# A minibinder along the strand edge of a rhodanese domain

The starting design is a 71-residue minibinder that lays a strand and a helix against its target, a rhodanese domain-containing protein from Streptomyces. Every structure and binding outcome here comes from computation rather than experiment.

Target sequence: MPALPRPAGTVAGCVTWYAPTDLPALAEDHPEGAYDAHDPAGFEALLLGGAPAERPDAARDASPVTHAGPQAPPFLILHGTDDVLIPARQSVRLAEALRAAGHEPGLRLLDGGDHLWVGLTDADVEDCFTRTVDFARRRTGGG

Starting binder: MKKLLAFYIEVYRKDKKTGKPIIYIFPLIPEPDEDSSEEDKYYFKREMKLLKRIVKALDVKKENYKIIKLQ

Co-folded model of the target and the binder:
């Protein structure tokens, strides 16, 4: 099954926007009753080809946090705090996993943002854009 | 359920189009369908424009990037 991008040592950098990162923890990260890991029609089930609860090994393997080892590239992680589709805790988990492996990822939580940056000001959306471009330029040598 | 969950931007070195990408940019963008609200369609279009703006700002030639739809 296709998986979310895995950190790899040959990649110069990775930027995530409001991404799921720890599929086994999605039920925990949503408010009680707001997420059904057995739903075969959820976003995560589409990624896995079946309900996450029915595919625990695939869910773990597809999760970026599983691959946040010492060889991970630099990360910039952007997430709105009010995202109801993918809870911001998902991005916090990725940052924590990268830190545990010896990295210092950039983590920016944008107050009031829902998925697709809905609810953010134009300035905050522009800030996400600018930070993404600046990060990519630094990792590619100013290109 | 709506199709599609993620778009990757993969940026490659100028002289190694077929090699591994050097930058991933990974937004998760639900693709609207004919039953989606006009609001959902608007925000999808806005996000796709942001992706195109990123590529343009990086000054990456067409052969040196891909926008990939995860299915």
């Amino acid at each position: 099954m296709p998986a979310l991008p895995r950190p790899a040592g040959t990649v110069a950098g990775c930027v995530t926007w409001y991404a799921p990162t720890d599929l086994p923890a999605l039920a925990e990260d949503h408010p009680e009753g707001a997420y059904d890991a057995h739903d075969p029609a959820g976003f995560e089930a589409l990624l896995l080809g079946g309900a996450p609860a029915e595919r625990p090994d695939a869910a773990r393997d597809a999760s970026p946090v599983t691959h946040a080892g010492p060889q991970a590239p630099p990360f910039l992680i952007l997430h709105g705090t009010d995202d109801v589709l993918i809870p911001a805790r998902q991005s916090v988990r990725l940052a924590e996993a990268l830190r545990a492996a010896g990295h210092e990822p950039g983590l920016r939580l944008l107050d009031g943002g829902d998925h697709l940056w809905v609810g953010l000001t134009d300035a905050d959306v522009e800030d996400c854009f600018t930070r993404t471009v600046d990060f990519a330029r630094r990792r590619t040598g100013g290109g | 359920m709506k199709k599609l969950l993620a778009f990757y931007i993969e940026v490659y070195r100028k002289d190694k189009k077929t090699g591994k990408p050097i930058i991933y940019i990974f937004p998760l963008i639900p693709e609207p369908d004919e039953d989606s609200s006009e609001e959902d369609k608007y925000y999808f279009k806005r996000e796709m424009k942001l992706l195109k703006r990123i590529v343009k700002a990086l000054d990456v030639k067409k052969e040196n990037y891909k926008i990939i739809k995860l299915q």

The binder's second strand, Ile22 to Leu28, pairs through backbone hydrogen bonds with the target strand running from Gly13 to Trp17. Beside it, the binder's helix sets Leu50, Ile54 and Leu58 on a hydrophobic patch formed by target Trp17, Phe129, Val133 and Ala136. Earlier turns of that helix meet the target loop around Leu116.

Each design mutates the parent sequence, meaning the best binder so far. Mutations carry forward only when predicted affinity improves.

## The helix and the paired strand

The first design puts glutamate in place of Phe44, histidine in place of Arg53 and alanine in place of Leu58. Predicted affinity falls sharply. His53 still rests on target Phe129 but lacks arginine's salt bridge to target Glu126, while Ala58 hardly reaches target Val133 and Ala136. Either loss could matter. Position 44 only grazes the target, before and after.

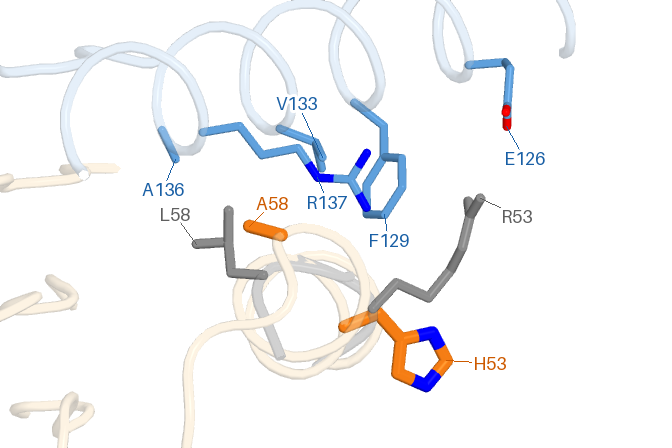
Alanine in place of Leu58 and histidine in place of Arg53 near target Glu126, Phe129 and Val133, with old side chains gray, new ones orange and target residues blue. Throughout, dashed lines are the polar contacts of just the one model drawn; the text follows the consensus of the predictions, so the two can differ.

With proline in place of Tyr24 and glutamine in place of Glu47, predicted affinity is about the same. Proline has no amide hydrogen to donate, and the backbone bond to target Gly13 disappears, though the one to Val15 survives. Gln47 keeps a hydrogen bond to target Tyr18 but none to Trp117. The lost bonds appear dispensable here.

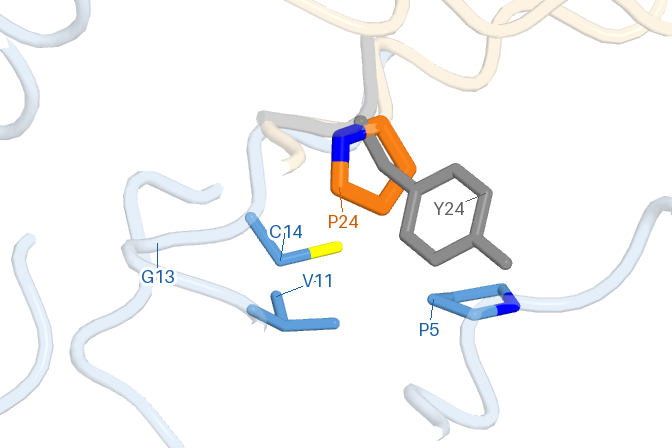
Proline in place of Tyr24, beside target Pro5, Val11, Gly13 and Cys14.

Proline in place of Tyr24 returns, now with alanine in place of Pro27 and phenylalanine in place of Leu28. Predicted affinity holds steady. Ala27 touches target Trp17 and Tyr18 as proline does, and the larger Phe28 adds contact with target Phe43, for no net benefit.

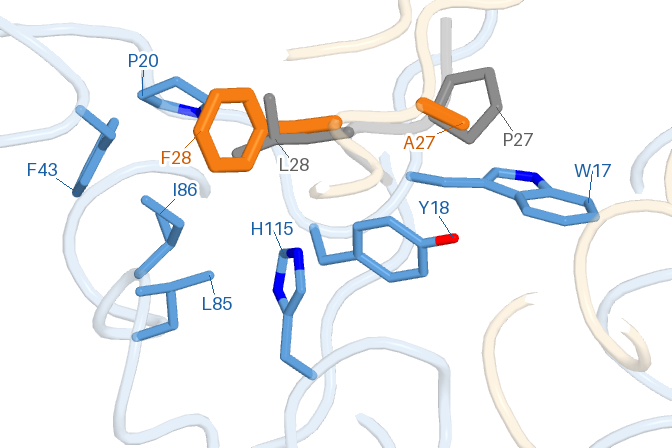
Phenylalanine in place of Leu28 and alanine in place of Pro27, near target Trp17, Pro20 and Phe43.

Tyrosine in place of Ile22, isoleucine in place of Glu47 and methionine in place of Leu51 together make little difference to predicted affinity. Tyr22 gains contact with target Val11, and Met51 stays on target Trp17. Ile47 gives up glutamate's hydrogen bonds but still leans on target Leu116. Gains and losses may cancel.

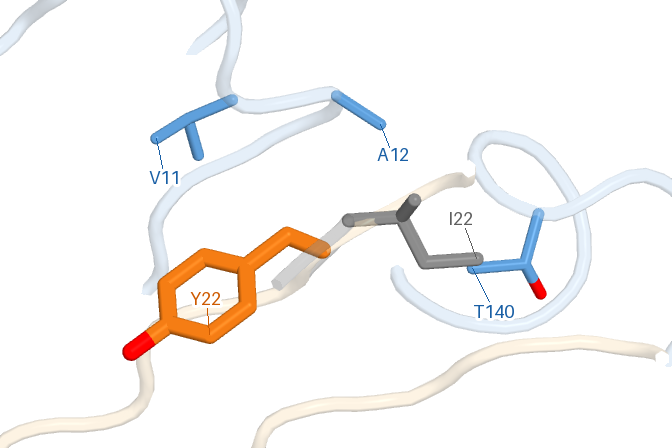
Tyrosine in place of Ile22, beside target Val11, Ala12 and Thr140.

Combining proline in place of Tyr24, glycine in place of Phe26 and phenylalanine in place of Leu28 is expected to reduce affinity. Gly26 preserves the backbone pairing but has no ring to cover target Leu4, Pro5 and Thr16. Since the other two mutations are tolerated in an earlier design, glycine is the likely cause.

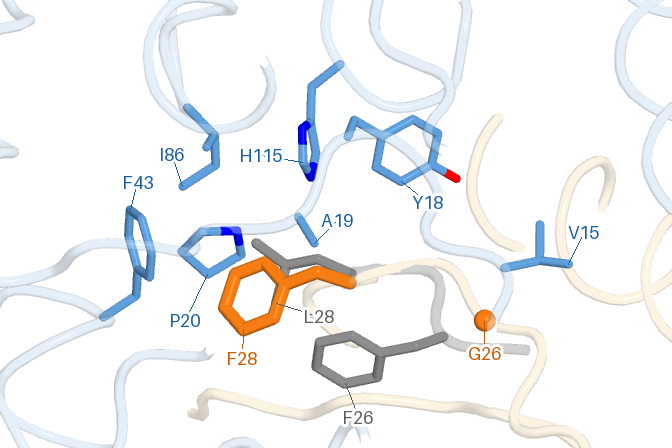
Phenylalanine in place of Leu28 and glycine in place of Phe26, near target Val15, Pro20 and Phe43.

Next come leucine in place of Lys20, leucine in place of Phe26 and tryptophan in place of Leu50, and predicted affinity falls. Leu26 loses the backbone bonds to target Val15 and Trp17. Bulky Trp50 shifts off target Trp17 and Phe129 onto Trp117 and Val125, while Leu20 makes no lasting contact. Both strand and helix are disturbed, so either could be responsible.

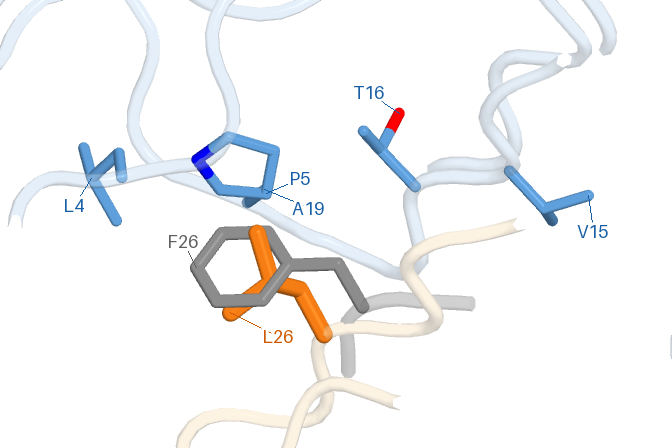
Leucine in place of Phe26, beside target Leu4, Pro5, Val15 and Thr16.

A design with tryptophan in place of Ile29 and methionine in place of Leu51 roughly matches the parent sequence in predicted affinity. Trp29 adds target His115 to the existing contact with Leu116, and Met51 again meets target Trp17. Elsewhere, binder Phe26 loses a backbone bond, perhaps offsetting the gain.

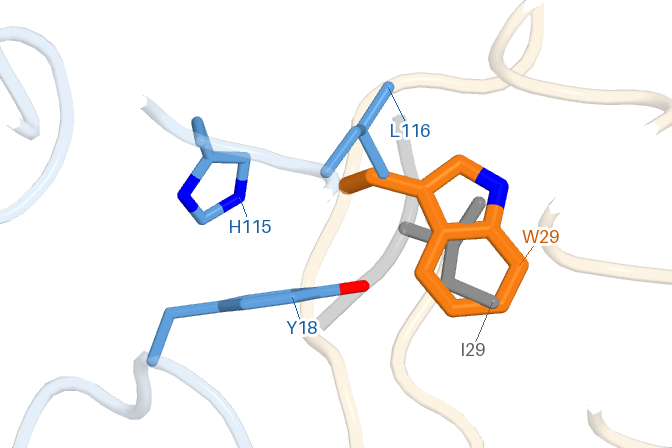
Tryptophan in place of Ile29, near target Tyr18, His115 and Leu116.

Tryptophan in place of Ile25, valine in place of Pro27 and glutamate in place of Tyr43 leave predicted affinity essentially unchanged. Trp25 newly reaches target Trp17, Val27 keeps proline's partners, and Glu43 lets go of target Leu116. Position 25 seems to have room for a large ring.

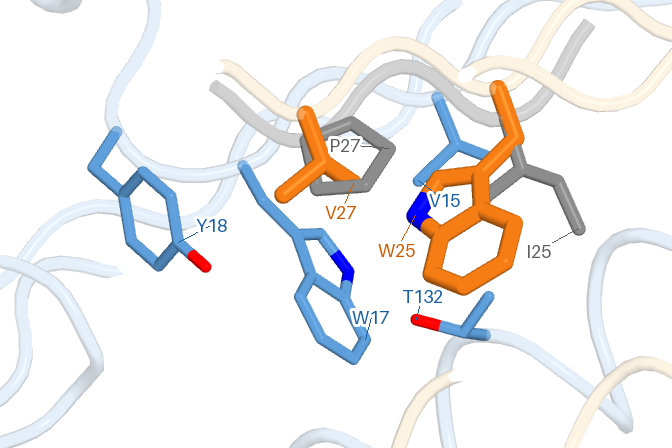
Tryptophan in place of Ile25 and valine in place of Pro27, near target Val15, Trp17 and Thr132.

## The helix face and the target's loops

With aspartate in place of both Ile54 and Leu58, predicted affinity falls steeply. The binder can no longer be placed reliably, so its new contacts are unknown. The original side chains cover target Trp17, Phe129, Val133 and Ala136, and burying negative charges on such a greasy surface is probably very costly.

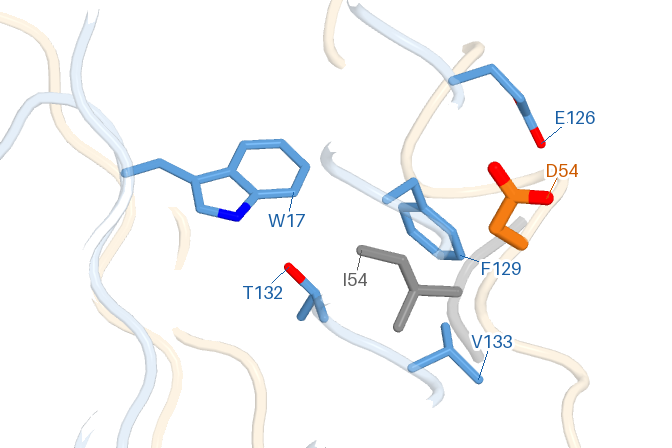
Aspartate in place of Ile54, shown with target Trp17, Phe129 and Val133.

Glutamine in place of Tyr43, lysine in place of Arg46 and isoleucine in place of Leu58 are expected to reduce affinity. Gln43 no longer lies against target Leu116, and Lys46 misses the hydrogen bond that arginine makes to that residue's backbone. Ile58 keeps target Val133 but loses Ala136. Preserving charge or hydrophobicity need not preserve reach and shape.

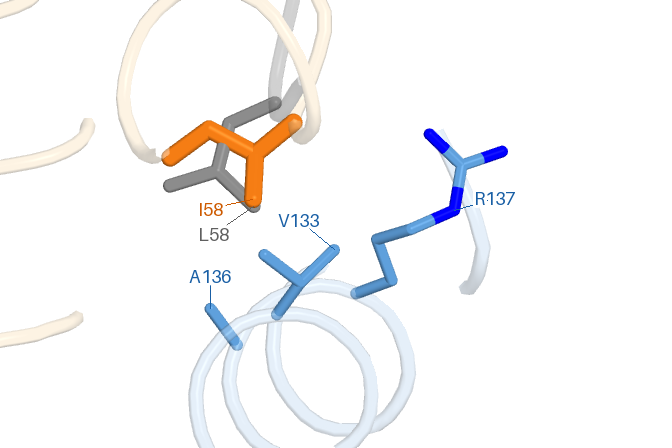
Isoleucine in place of Leu58, beside target Val133, Ala136 and Arg137.

Another design has tyrosine in place of Leu28, asparagine in place of Glu47 and isoleucine in place of Leu70. Predicted affinity rises, and this becomes the parent sequence. Tyr28 keeps leucine's contacts, spreads onto target Tyr18, Ala19, Leu47 and His115, and hydrogen bonds to target Glu44. Asn47 trades a bond to target Trp117 for one to the Leu116 backbone, while Ile70 stays on target Leu47. The broad ring and the short amide may both contribute.

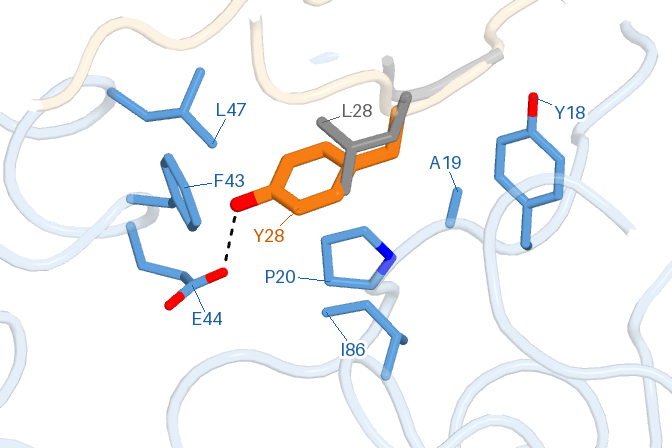
Tyrosine in place of Leu28, among target Tyr18, Pro20, Glu44 and Ile86.

On this parent sequence, proline in place of Tyr12 and lysine in place of Tyr42 barely move predicted affinity. Neither position has a persistent target contact before or after, which probably explains the tolerance despite some shifts elsewhere.

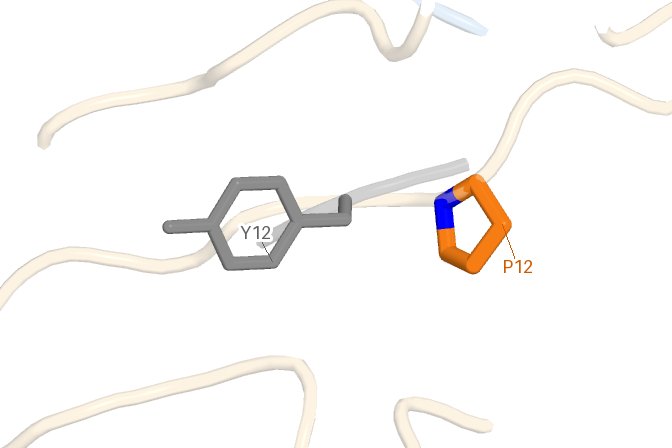
Proline in place of Tyr12, with no target residue close enough to draw.

With leucine in place of Lys3 and phenylalanine in place of Tyr28, predicted affinity stays about level. Position 3 only brushes target Phe43. Phe28 lacks the hydroxyl that bonds to target Glu44, but still sits against target Pro20, Ile86 and His115 and picks up Phe43. That hydrogen bond therefore seems inessential.

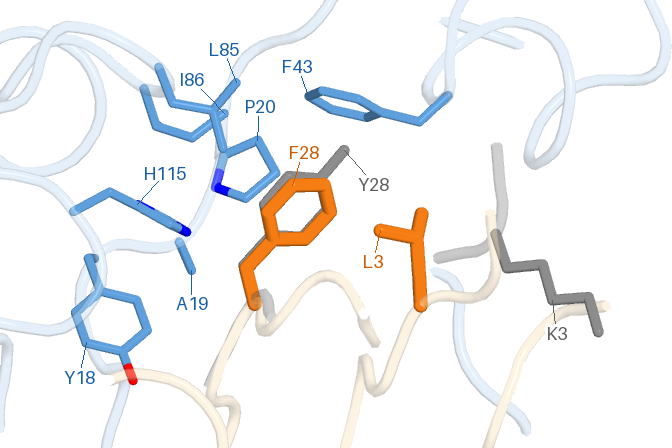
Phenylalanine in place of Tyr28 and leucine in place of Lys3, near target Pro20, Phe43 and His115.

## The binder's sheet and its neighbors

Glutamine in place of Tyr8, proline in place of Ile23 and tyrosine in place of Phe26 lower predicted affinity. Position 8 remains marginal to the interface. Pro23 loses target Ala12 and Arg139, and Tyr26 keeps its backbone bonds but loses target Ala3. Proline may fit this part of the strand poorly, though its effect cannot be separated from tyrosine's.

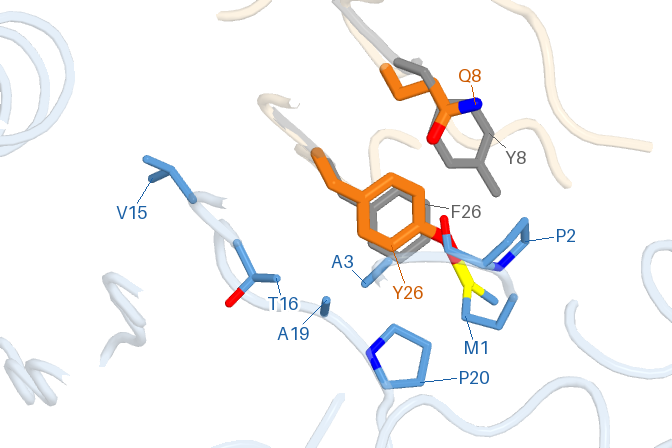
Tyrosine in place of Phe26 and glutamine in place of Tyr8, near target Pro2, Ala3 and Thr16.

Pairing glutamine in place of Tyr8 with leucine in place of Ile23 is expected to enhance affinity, and both mutations carry forward. Gln8 sits clear of the target, and Leu23 retains only target Gly13, Ala136 and Thr140, so their own contacts do not explain the gain. A small shift of the sheet might, since binder Leu5 now settles on target Phe43 and Leu47.

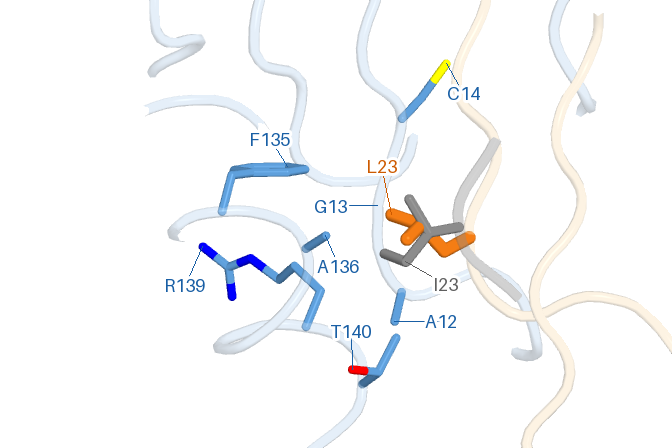
Leucine in place of Ile23, beside target Gly13, Ala136 and Thr140.

Tyrosine in place of Leu5, tyrosine in place of Ile29 and serine in place of Arg46 bring a large fall in predicted affinity. Tyr5 leaves the hydrophobic patch of target Phe43, Leu46 and Leu47. The short Ser46 loses arginine's bonds to the backbone of target Leu116 and Trp117. Tyr29 keeps isoleucine's partners, making the other two mutations likelier causes.

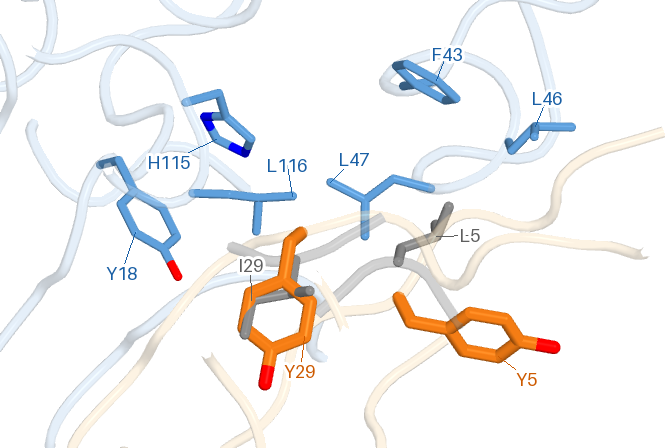
Tyrosine in place of both Ile29 and Leu5, near target Tyr18, Phe43, Leu47 and Leu116.

When the binder carries lysine in place of Leu5, tyrosine in place of Phe26 and glycine in place of Asn47, predicted affinity falls. Charged Lys5 comes away from the same hydrophobic patch, and Gly47 has no side chain to bond with target Tyr18 or Leu116. Tyr26 retains phenylalanine's contacts, which points toward positions 5 and 47.

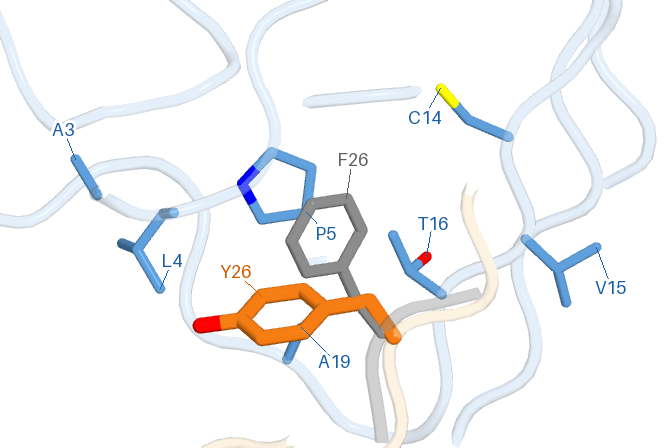
Tyrosine in place of Phe26, beside target Leu4, Pro5, Thr16 and Ala19.

Arginine in place of Tyr24 with valine in place of Ile54 is expected to reduce affinity. Arg24 maintains the strand pairing but loses target Val11, which both tyrosine and proline touch. Val54 keeps all of isoleucine's partners and adds target Thr132, though its smaller side chain may fill the space less well. Either mutation could account for the drop.

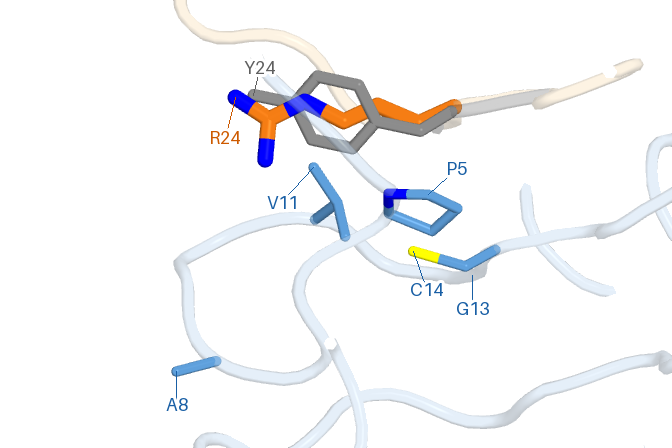
Arginine in place of Tyr24, near target Pro5, Val11 and Gly13.

With alanine in place of Pro27 and isoleucine in place of Val55, predicted affinity rises, and both mutations are kept. Ala27 holds target Trp17 but loses Tyr18, and Ile55 makes no regular target contact. Nearby, binder Leu51 regains target Trp17 and binder Ile54 regains target Thr132. The benefit may come indirectly, from how strand and helix settle together. Ala27 also appears in an earlier neutral design, so it cannot be credited alone.

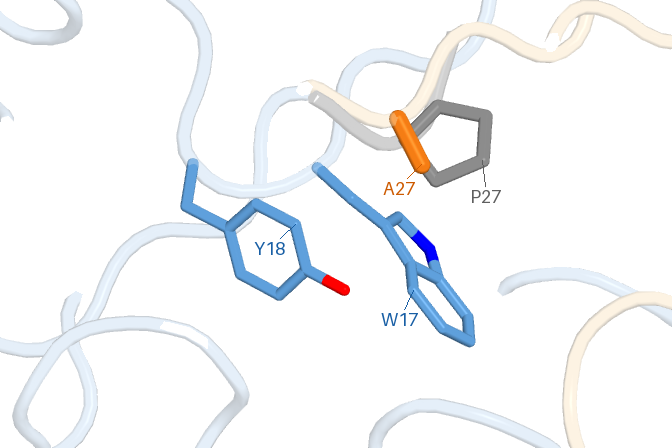
Alanine in place of Pro27, beside target Trp17 and Tyr18.

## The whole interface

That last design is the best overall, with a confidently modelled interface and predicted affinity far above the start. It carries Gln8, Leu23, Ala27, Tyr28, Asn47, Ile55 and Ile70.

Final binder: MKKLLAFQIEVYRKDKKTGKPILYIFAYIPEPDEDSSEEDKYYFKRNMKLLKRIIKALDVKKENYKIIKIQ

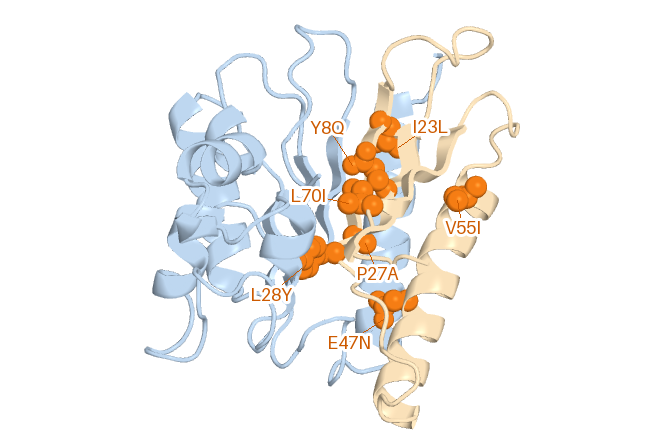
The final complex, with the target pale blue, the binder pale orange and side chains that differ from the start as orange spheres.

Because the mutations come in groups, preferences at single positions are inferences. The predictions favor a binder strand that pairs with the target backbone from Ala12 to Trp17, through binder positions 22, 24, 26 and 28. Along it, they favor leucine at 23, a side chain at 24 that covers target Val11, phenylalanine at 26, alanine at 27 and an aromatic ring at 28. On the neighboring strand, leucine at 5 suits the patch around target Phe43.

On the binder's helix, the predictions favor aliphatic Leu50, Ile54 and Leu58 over the target's hydrophobic face. Polar groups belong at the rim: Arg46 and Asn47 bond to the backbone of the target's Leu116 loop, and Arg53 pairs with target Glu126. They argue against negative charge or smaller side chains at 54 and 58, tyrosine or lysine at 5, removing the ring at 26, and exchanging Arg46 even for lysine.